Designing a nanobody against 6-carboxy-5,6,7,8-tetrahydropterin synthase

A lone arginine stands among the acidic and hydrophobic side chains of a mostly helical site on the target, 6-carboxy-5,6,7,8-tetrahydropterin synthase from Caldilineae. The binder is a nanobody. Every structure and every change in binding here is computed, not measured.

Target sequence: MYTLAIRRSFIAQRLPAAGGREGGLRSHHYLAEFMLEGEGLDSNGYLVDFEDLGVQVEAVIDAFRDQTLDEIDAFAGLHPSIELFSRILCQRLDDLLYAPNVAAISIKLWEDEQAWAAYDLERA

Starting nanobody: EVQLVESGGGLVQTGDSLRLSCAASGSLSSRALWAWFRQAPGKQRELVARVYGEDNTKYADFAKVRFTISRDTAKQTVYLQMSSLRPEDTAVYYCAVLDSDGSYWGQGTQVTVSS

Numbering runs sequentially along each chain, without an antibody scheme. Target residues are marked as such, and all others belong to the binder. At the start, all three binding loops (CDR1, CDR2 and CDR3) meet the site, while the framework lies against target Leu96 and Tyr98. Each candidate is built on, and compared with, the best design so far, called the baseline.

Tyr52 in CDR2 rests against target Val55 and Ala59. Does histidine in place of Tyr52 cost us anything in predicted binding?

Result: Yes, binding is predicted to fall, and the baseline stays. Histidine keeps target Ala59, but both it and Arg50 lose target Val55, and Asp101 loses its backbone hydrogen bond to target Arg92. The smaller, more polar ring probably covers this hydrophobic patch less well.

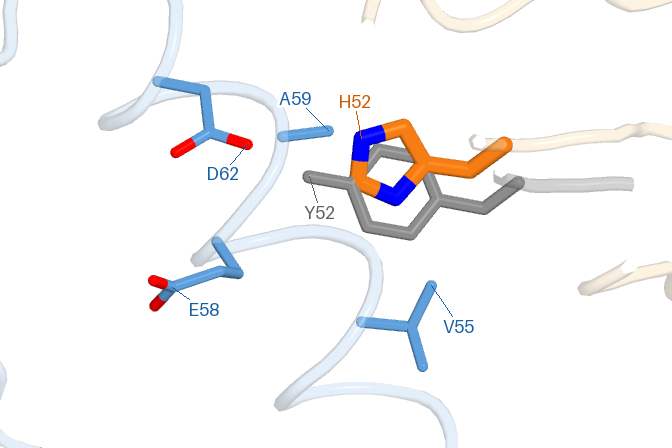
Histidine in place of Tyr52 near target Val55, Glu58, Ala59 and Asp62, with the old side chain gray, the new one orange and target residues blue. Throughout, dashed lines are the polar contacts of just the one model drawn; the text goes by what most predictions agree on, which may be fewer bonds.

Leu33 touches target Gln56 and Ala59, Arg50 meets target Asp52 and Val55, and target Arg92 is hydrogen-bonded by Asp101 and grazed by Gly102. Can you say whether isoleucine in place of Leu33, asparagine in place of Arg50, glycine in place of Asp101 and histidine in place of Gly102 raise predicted binding?

Result: They don't; they lower it sharply and are dropped. No reliable bound structure emerges. Losing Arg50's salt bridge may contribute, but the four effects cannot be separated.

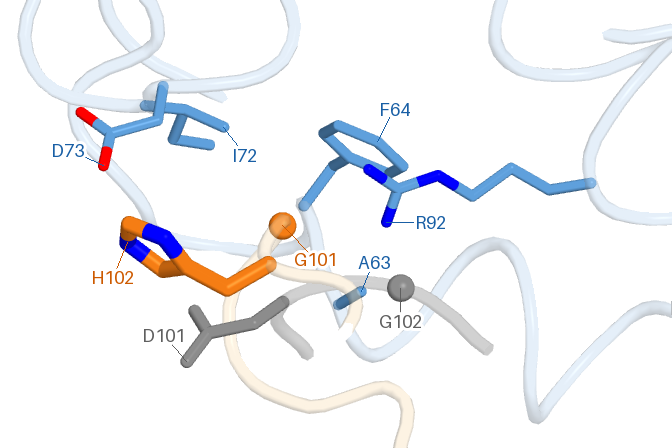
Glycine in place of Asp101 and histidine in place of Gly102, near target Ala63, Asp73 and Arg92.

Arg31 and Arg50 form salt bridges with target Asp62 and Asp52 respectively, Leu98 covers target Ala59 and Val60, and Ser103 hydrogen-bonds to target Asp95. Is predicted binding worse or better with glutamine in place of Arg31, tyrosine in place of Arg50, arginine in place of Leu98 and glutamate in place of Ser103?

Result: Much worse, so the baseline stands. The binder's placement becomes uncertain. Plausible causes include lost charge pairs, a charge on a hydrophobic patch and an acid facing target Asp95.

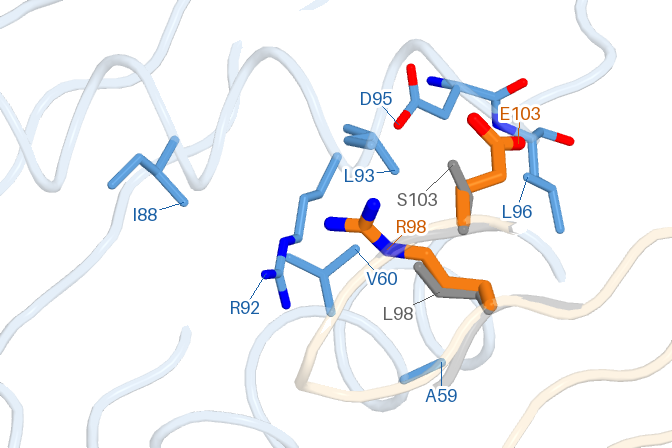
Arginine in place of Leu98 and glutamate in place of Ser103, overlaid on the baseline near target Val60, Arg92 and Asp95.

Asp99 in CDR3 only brushes target Ala63 and Arg92. With glutamine in place of Asp99, how well is this binder expected to bind?

Result: Probably less well than before, and aspartate stays. Glutamine is just as peripheral. Tyr52 gains a hydrogen bond to target Asp62, and Leu98 takes over from Ala96 against target Leu96. These contacts do not explain the decline.

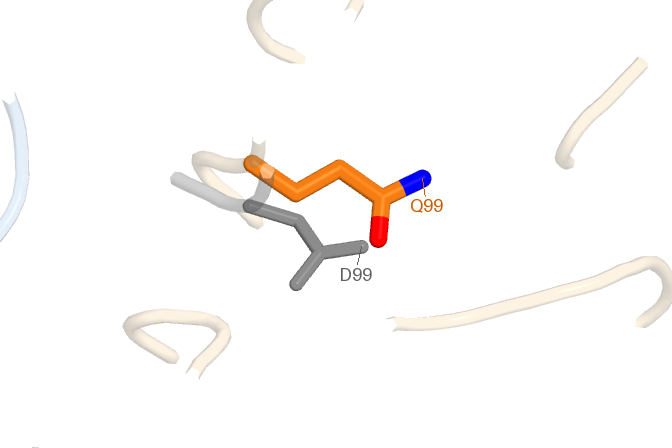
Glutamine in place of Asp99, with no target residue near enough to draw.

Arg50 in CDR2 pairs with target Asp52 and leans on target Val55. Does histidine in place of Arg50 cost any predicted binding?

Result: Yes, a great deal, and arginine stays. The model finds no dependable complex. Histidine is shorter and mostly uncharged, so it probably cannot sustain the salt bridge.

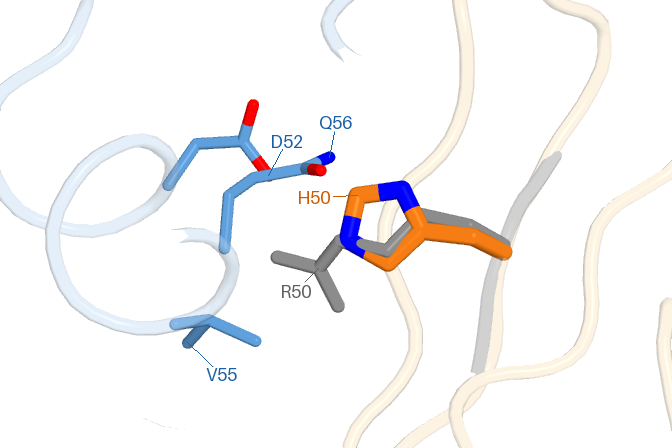
Histidine in place of Arg50, overlaid on the baseline near target Asp52, Val55 and Gln56.

Arg31 in CDR1 forms a salt bridge with target Asp62. Can you say whether leucine in place of Arg31 raises predicted binding?

Result: It does, and this candidate becomes the baseline. Leucine hardly reaches target Asp62, but Tyr52 now hydrogen-bonds to that residue, and Lys58 gains a salt bridge with target Asp52. The benefit may be indirect, with these contacts outweighing the lost pair.

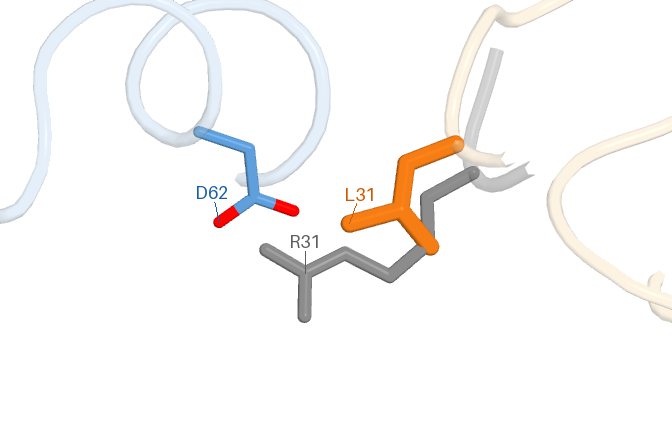
Leucine in place of Arg31, beside target Asp62.

Leu31 skims target Asp62, Ala32 has no steady contact, Lys58 forms salt bridges with target Asp49 and Asp52, and Asp99 brushes target Ala63 and Arg92. Is predicted binding worse or better with arginine in place of Leu31, asparagine in place of Ala32, phenylalanine in place of Lys58 and threonine in place of Asp99?

Result: Neither; it is about the same, and the baseline stays. Phe58 lies against both of lysine's former partners, while the other new residues make little or no contact. Arg50 gains hydrogen bonds to target Gln56 and the backbone of target Leu96, but packing on target Val55 and Ala59 thins. Gains and losses may cancel.

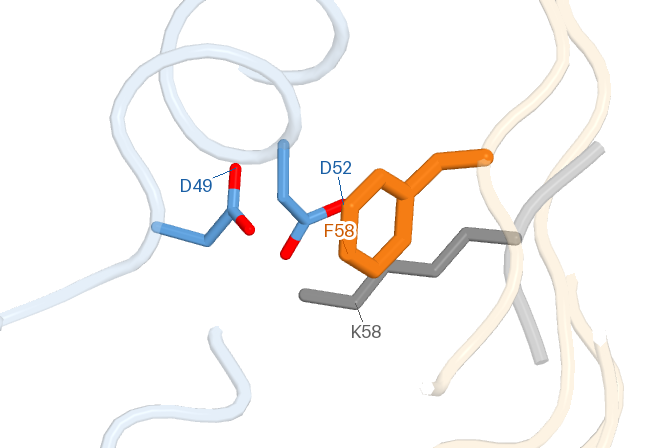
Phenylalanine in place of Lys58, beside target Asp49 and Asp52.

Lys58 in CDR2 offers its positive charge to target Asp49 and Asp52. With tyrosine in place of Lys58, how well is this binder expected to bind?

Result: Probably far less well, so lysine stays. No trustworthy arrangement is found. Lost charge may matter, but cannot be the whole explanation, since phenylalanine is tolerated here alongside other mutations.

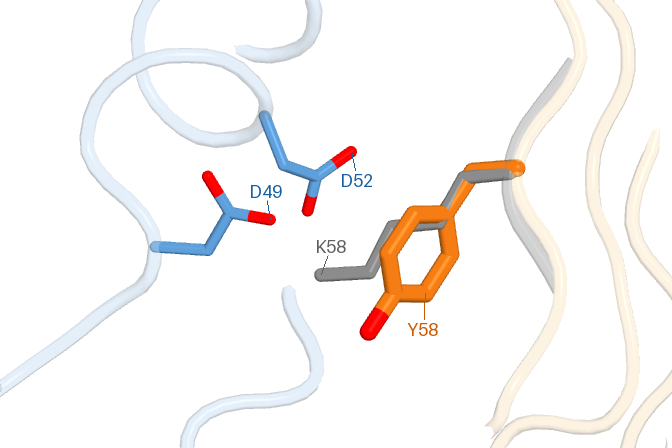
Tyrosine in place of Lys58, overlaid on the baseline near target Asp49 and Asp52.

Leu33 touches target Ala59; Tyr52 meets target Val55, Ala59 and Asp62; Leu98 sits among target Ala59, Val60, Arg92 and Leu96; and Ser100 contacts target Ala63 and Arg92. Do isoleucine in place of Leu33, phenylalanine in place of Tyr52, tryptophan in place of Leu98 and threonine in place of Ser100 cost any predicted binding?

Result: Yes, the predicted loss is large, and none is kept. The binder has no clear placement. Tryptophan may crowd leucine's space, though it is not tested alone.

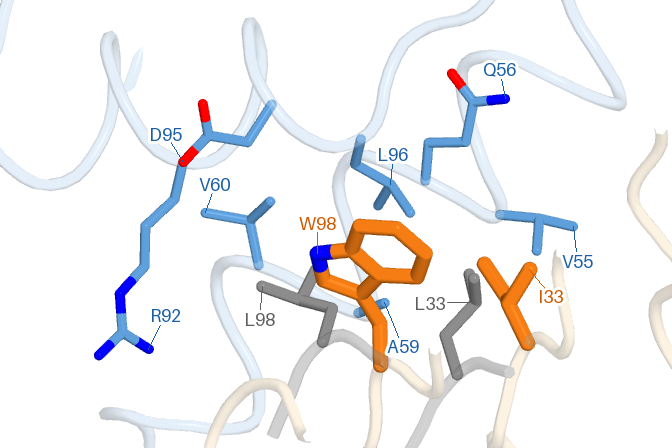
Tryptophan in place of Leu98 and isoleucine in place of Leu33, near target Ala59, Val60 and Leu96.

Asp101 in CDR3 makes a backbone hydrogen bond to target Arg92 but lies near the like charge of target Asp73. Can you say whether isoleucine in place of Asp101 raises predicted binding?

Result: It doesn't; it lowers it greatly, and aspartate stays. Isoleucine only grazes target Arg92, without the hydrogen bond, and Ala96 leaves target Leu96. A branched hydrophobic residue may distort the loop, outweighing any relief from repulsion.

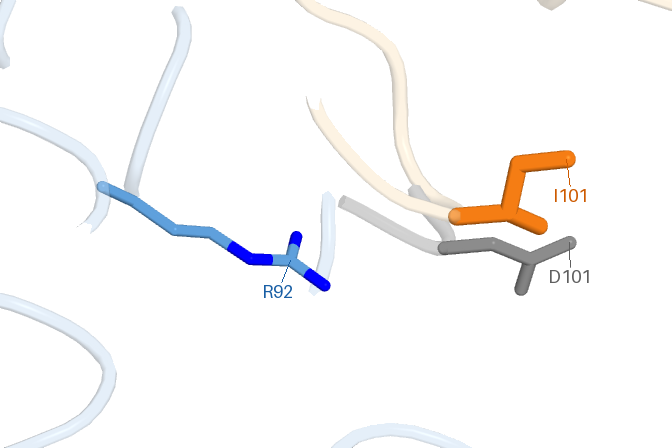
Isoleucine in place of Asp101, beside target Arg92.

Ser100 in CDR3 rests on target Ala63 and makes a backbone hydrogen bond to target Arg92. Is predicted binding worse or better with alanine in place of Ser100?

Result: Worse, and the baseline holds. Alanine keeps both contacts, yet Phe37 and Ala96 lose target Leu96, and Lys58 loses its bridge to target Asp49. Nothing local explains this; the binder may shift as a whole.

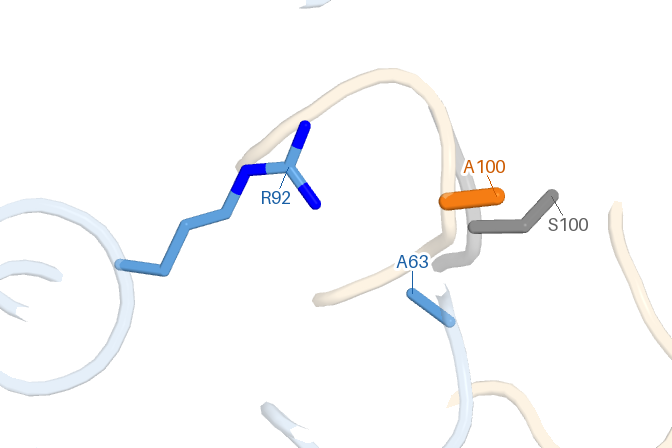
Alanine in place of Ser100, beside target Ala63 and Arg92.

Ser103 in CDR3 touches and hydrogen-bonds to target Asp95. With threonine in place of Ser103, how well is this binder expected to bind?

Result: Probably better than before, and Thr103 joins Leu31 in the baseline. Threonine keeps serine's contacts and also reaches target Leu96. Its extra methyl group likely adds hydrophobic packing while the hydroxyl preserves the hydrogen bond.

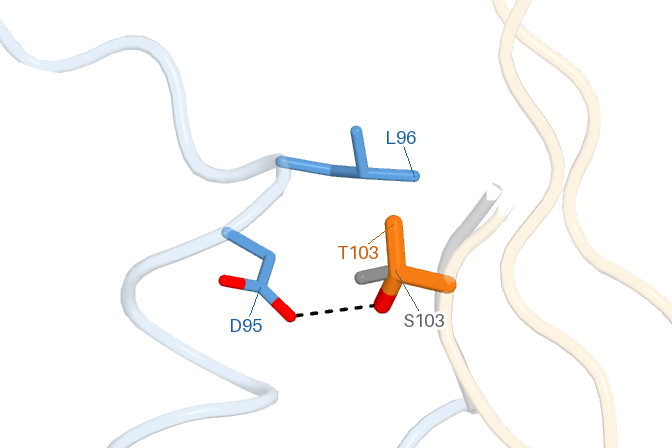
Threonine in place of Ser103, beside target Asp95 and Leu96.

Leu33 and Tyr52 together cover target Val55, Gln56, Glu58 and Ala59, Ser100 meets target Ala63 and Arg92, and Gly102 skims that arginine. Do alanine in place of Leu33, histidine in place of both Tyr52 and Ser100, and alanine in place of Gly102 cost any predicted binding?

Result: Yes, a great deal, and all are discarded. The complex cannot be modelled reliably. His52 is already unfavorable alone, and shrinking Leu33 may strip more packing from the same helix.

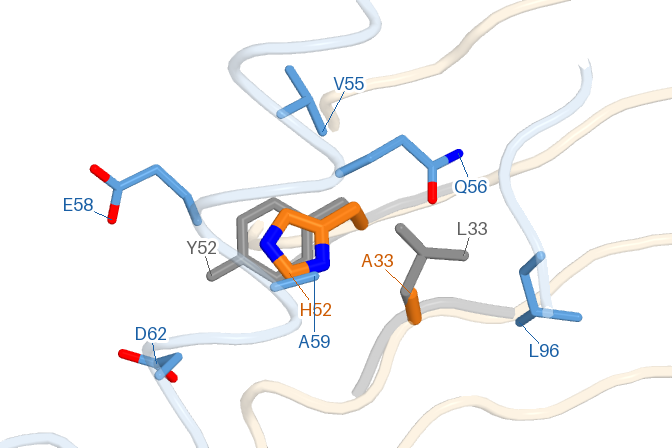
Histidine in place of Tyr52 and alanine in place of Leu33, overlaid on the baseline near target Val55, Gln56 and Ala59.

Leu33 lies on target Gln56 and Ala59, and Ser100 contacts target Ala63 and Arg92, while Asn56 and Gly102 graze target Val55 and Arg92 respectively. Can you say whether tryptophan in place of Leu33, leucine in place of both Asn56 and Gly102, and threonine in place of Ser100 raise predicted binding?

Result: They don't; it drops steeply, and the baseline stays. No convincing fit appears. Added bulk or the loss of glycine's flexibility could be responsible.

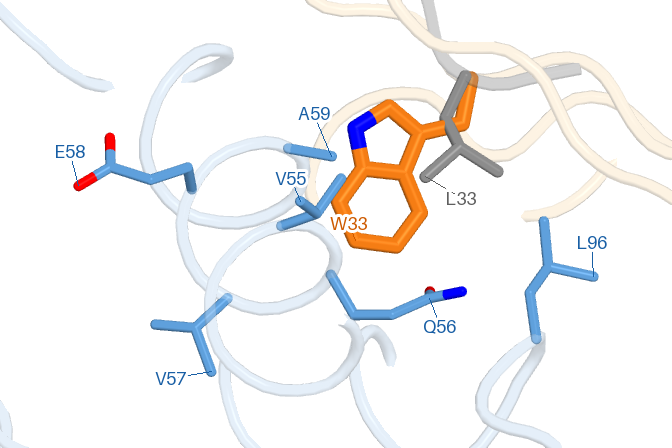
Tryptophan in place of Leu33, overlaid on the baseline near target Gln56, Ala59 and Leu96.

Arg50 engages target Asp52 and Val55, Leu98 touches target Ala59, Val60 and Arg92, and Thr103 meets target Asp95 and Leu96. Is predicted binding worse or better with valine in place of Arg50, glutamine in place of Leu98, tryptophan in place of Thr103 and leucine in place of Ser100, the partner of target Ala63 and Arg92?

Result: Far worse, and nothing carries forward. The bound arrangement is uncertain. Removing both Arg50's charge and Thr103's hydroxyl probably contributes.

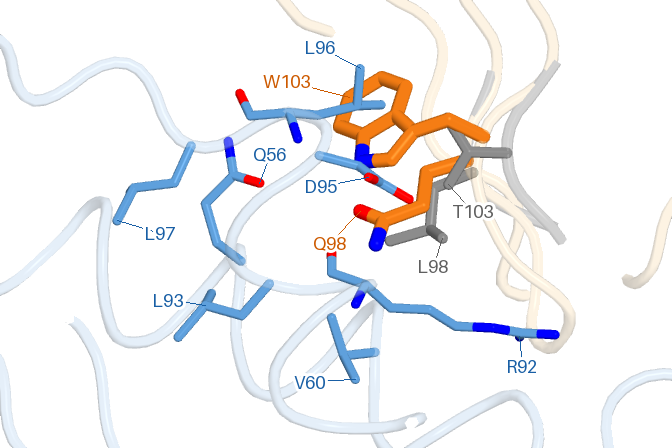
Glutamine in place of Leu98 and tryptophan in place of Thr103, overlaid on the baseline near target Val60, Asp95 and Leu96.

Thr103 hydrogen-bonds to target Asp95 and nestles against target Leu96. With alanine in place of Thr103, how well is this binder expected to bind?

Result: Probably much less well, so threonine stays. The model cannot place the binder with confidence. Alanine lacks the hydroxyl that serine and threonine share, which suggests that the hydrogen bond matters.

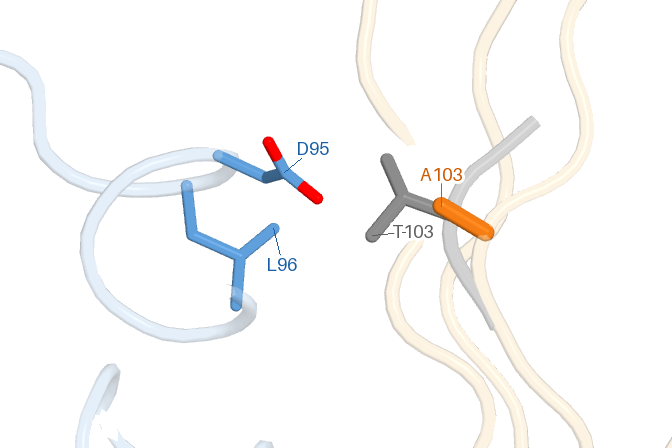
Alanine in place of Thr103, beside target Asp95 and Leu96.

Leu31 skims target Asp62, Leu33 rests on target Gln56 and Ala59, and Ser100 contacts target Ala63 and Arg92, which Asp99 only brushes. Do arginine in place of Leu31, methionine in place of Leu33, threonine in place of Asp99 and alanine in place of Ser100 cost any predicted binding?

Result: No, predicted binding improves, and this candidate becomes the baseline. Arg31 restores the salt bridge with target Asp62, Met33 adds target Leu96, Thr99 makes a backbone hydrogen bond to target Arg92, and Ala100 adds target Phe64 and Ile72. Asp101 gains a hydrogen bond to the backbone of target Asp73. Leu98 trades target Ala59 and Arg92 for target Leu96, which Ala96 leaves. Since Ala100 alone is unfavorable on an earlier baseline, CDR3 may settle differently in this combination, and no single mutation earns the credit.

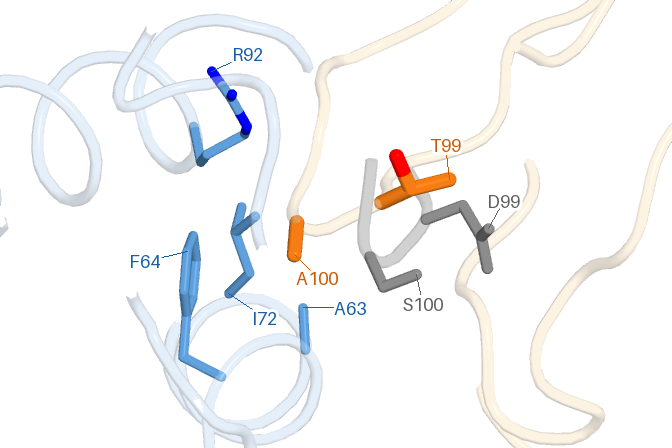
Alanine in place of Ser100 and threonine in place of Asp99, near target Ala63, Phe64, Ile72 and Arg92.

This last candidate is the best overall, with a confidently modelled interface and far better predicted binding than the start. It carries Met33, Thr99, Ala100 and Thr103, with position 31 back at arginine.

Final nanobody: EVQLVESGGGLVQTGDSLRLSCAASGSLSSRAMWAWFRQAPGKQRELVARVYGEDNTKYADFAKVRFTISRDTAKQTVYLQMSSLRPEDTAVYYCAVLTADGTYWGQGTQVTVSS

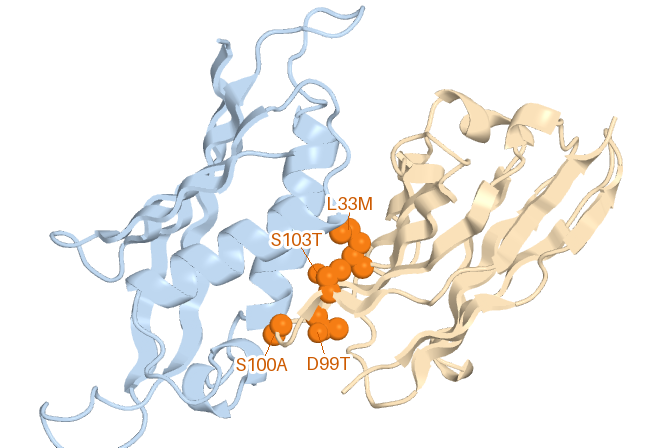
The whole final complex, with the target pale blue, the binder pale orange and side chains that differ from the start as orange spheres.

The predictions favor positive charge facing target Asp52, from Arg50 and, less strictly, Lys58. They favor tyrosine over histidine at position 52, across target Val55 and Ala59, and hydrophobic cover for target Leu96, supplied here by Met33, Phe37, Leu98 and Trp105. Position 31 takes leucine or arginine, depending on context.

In CDR3, they favor a small hydroxyl-bearing residue at position 103 beside target Asp95, preferably threonine, and a loop in which Thr99, Ala100 and Asp101 together make backbone hydrogen bonds to target Arg92. They weigh against replacing Arg50, and against tyrosine at 58, glutamine at 99, isoleucine at 101 and alanine at 103. Tryptophan at 33, 98 or 103 also looks risky, though that evidence comes only from combined mutations.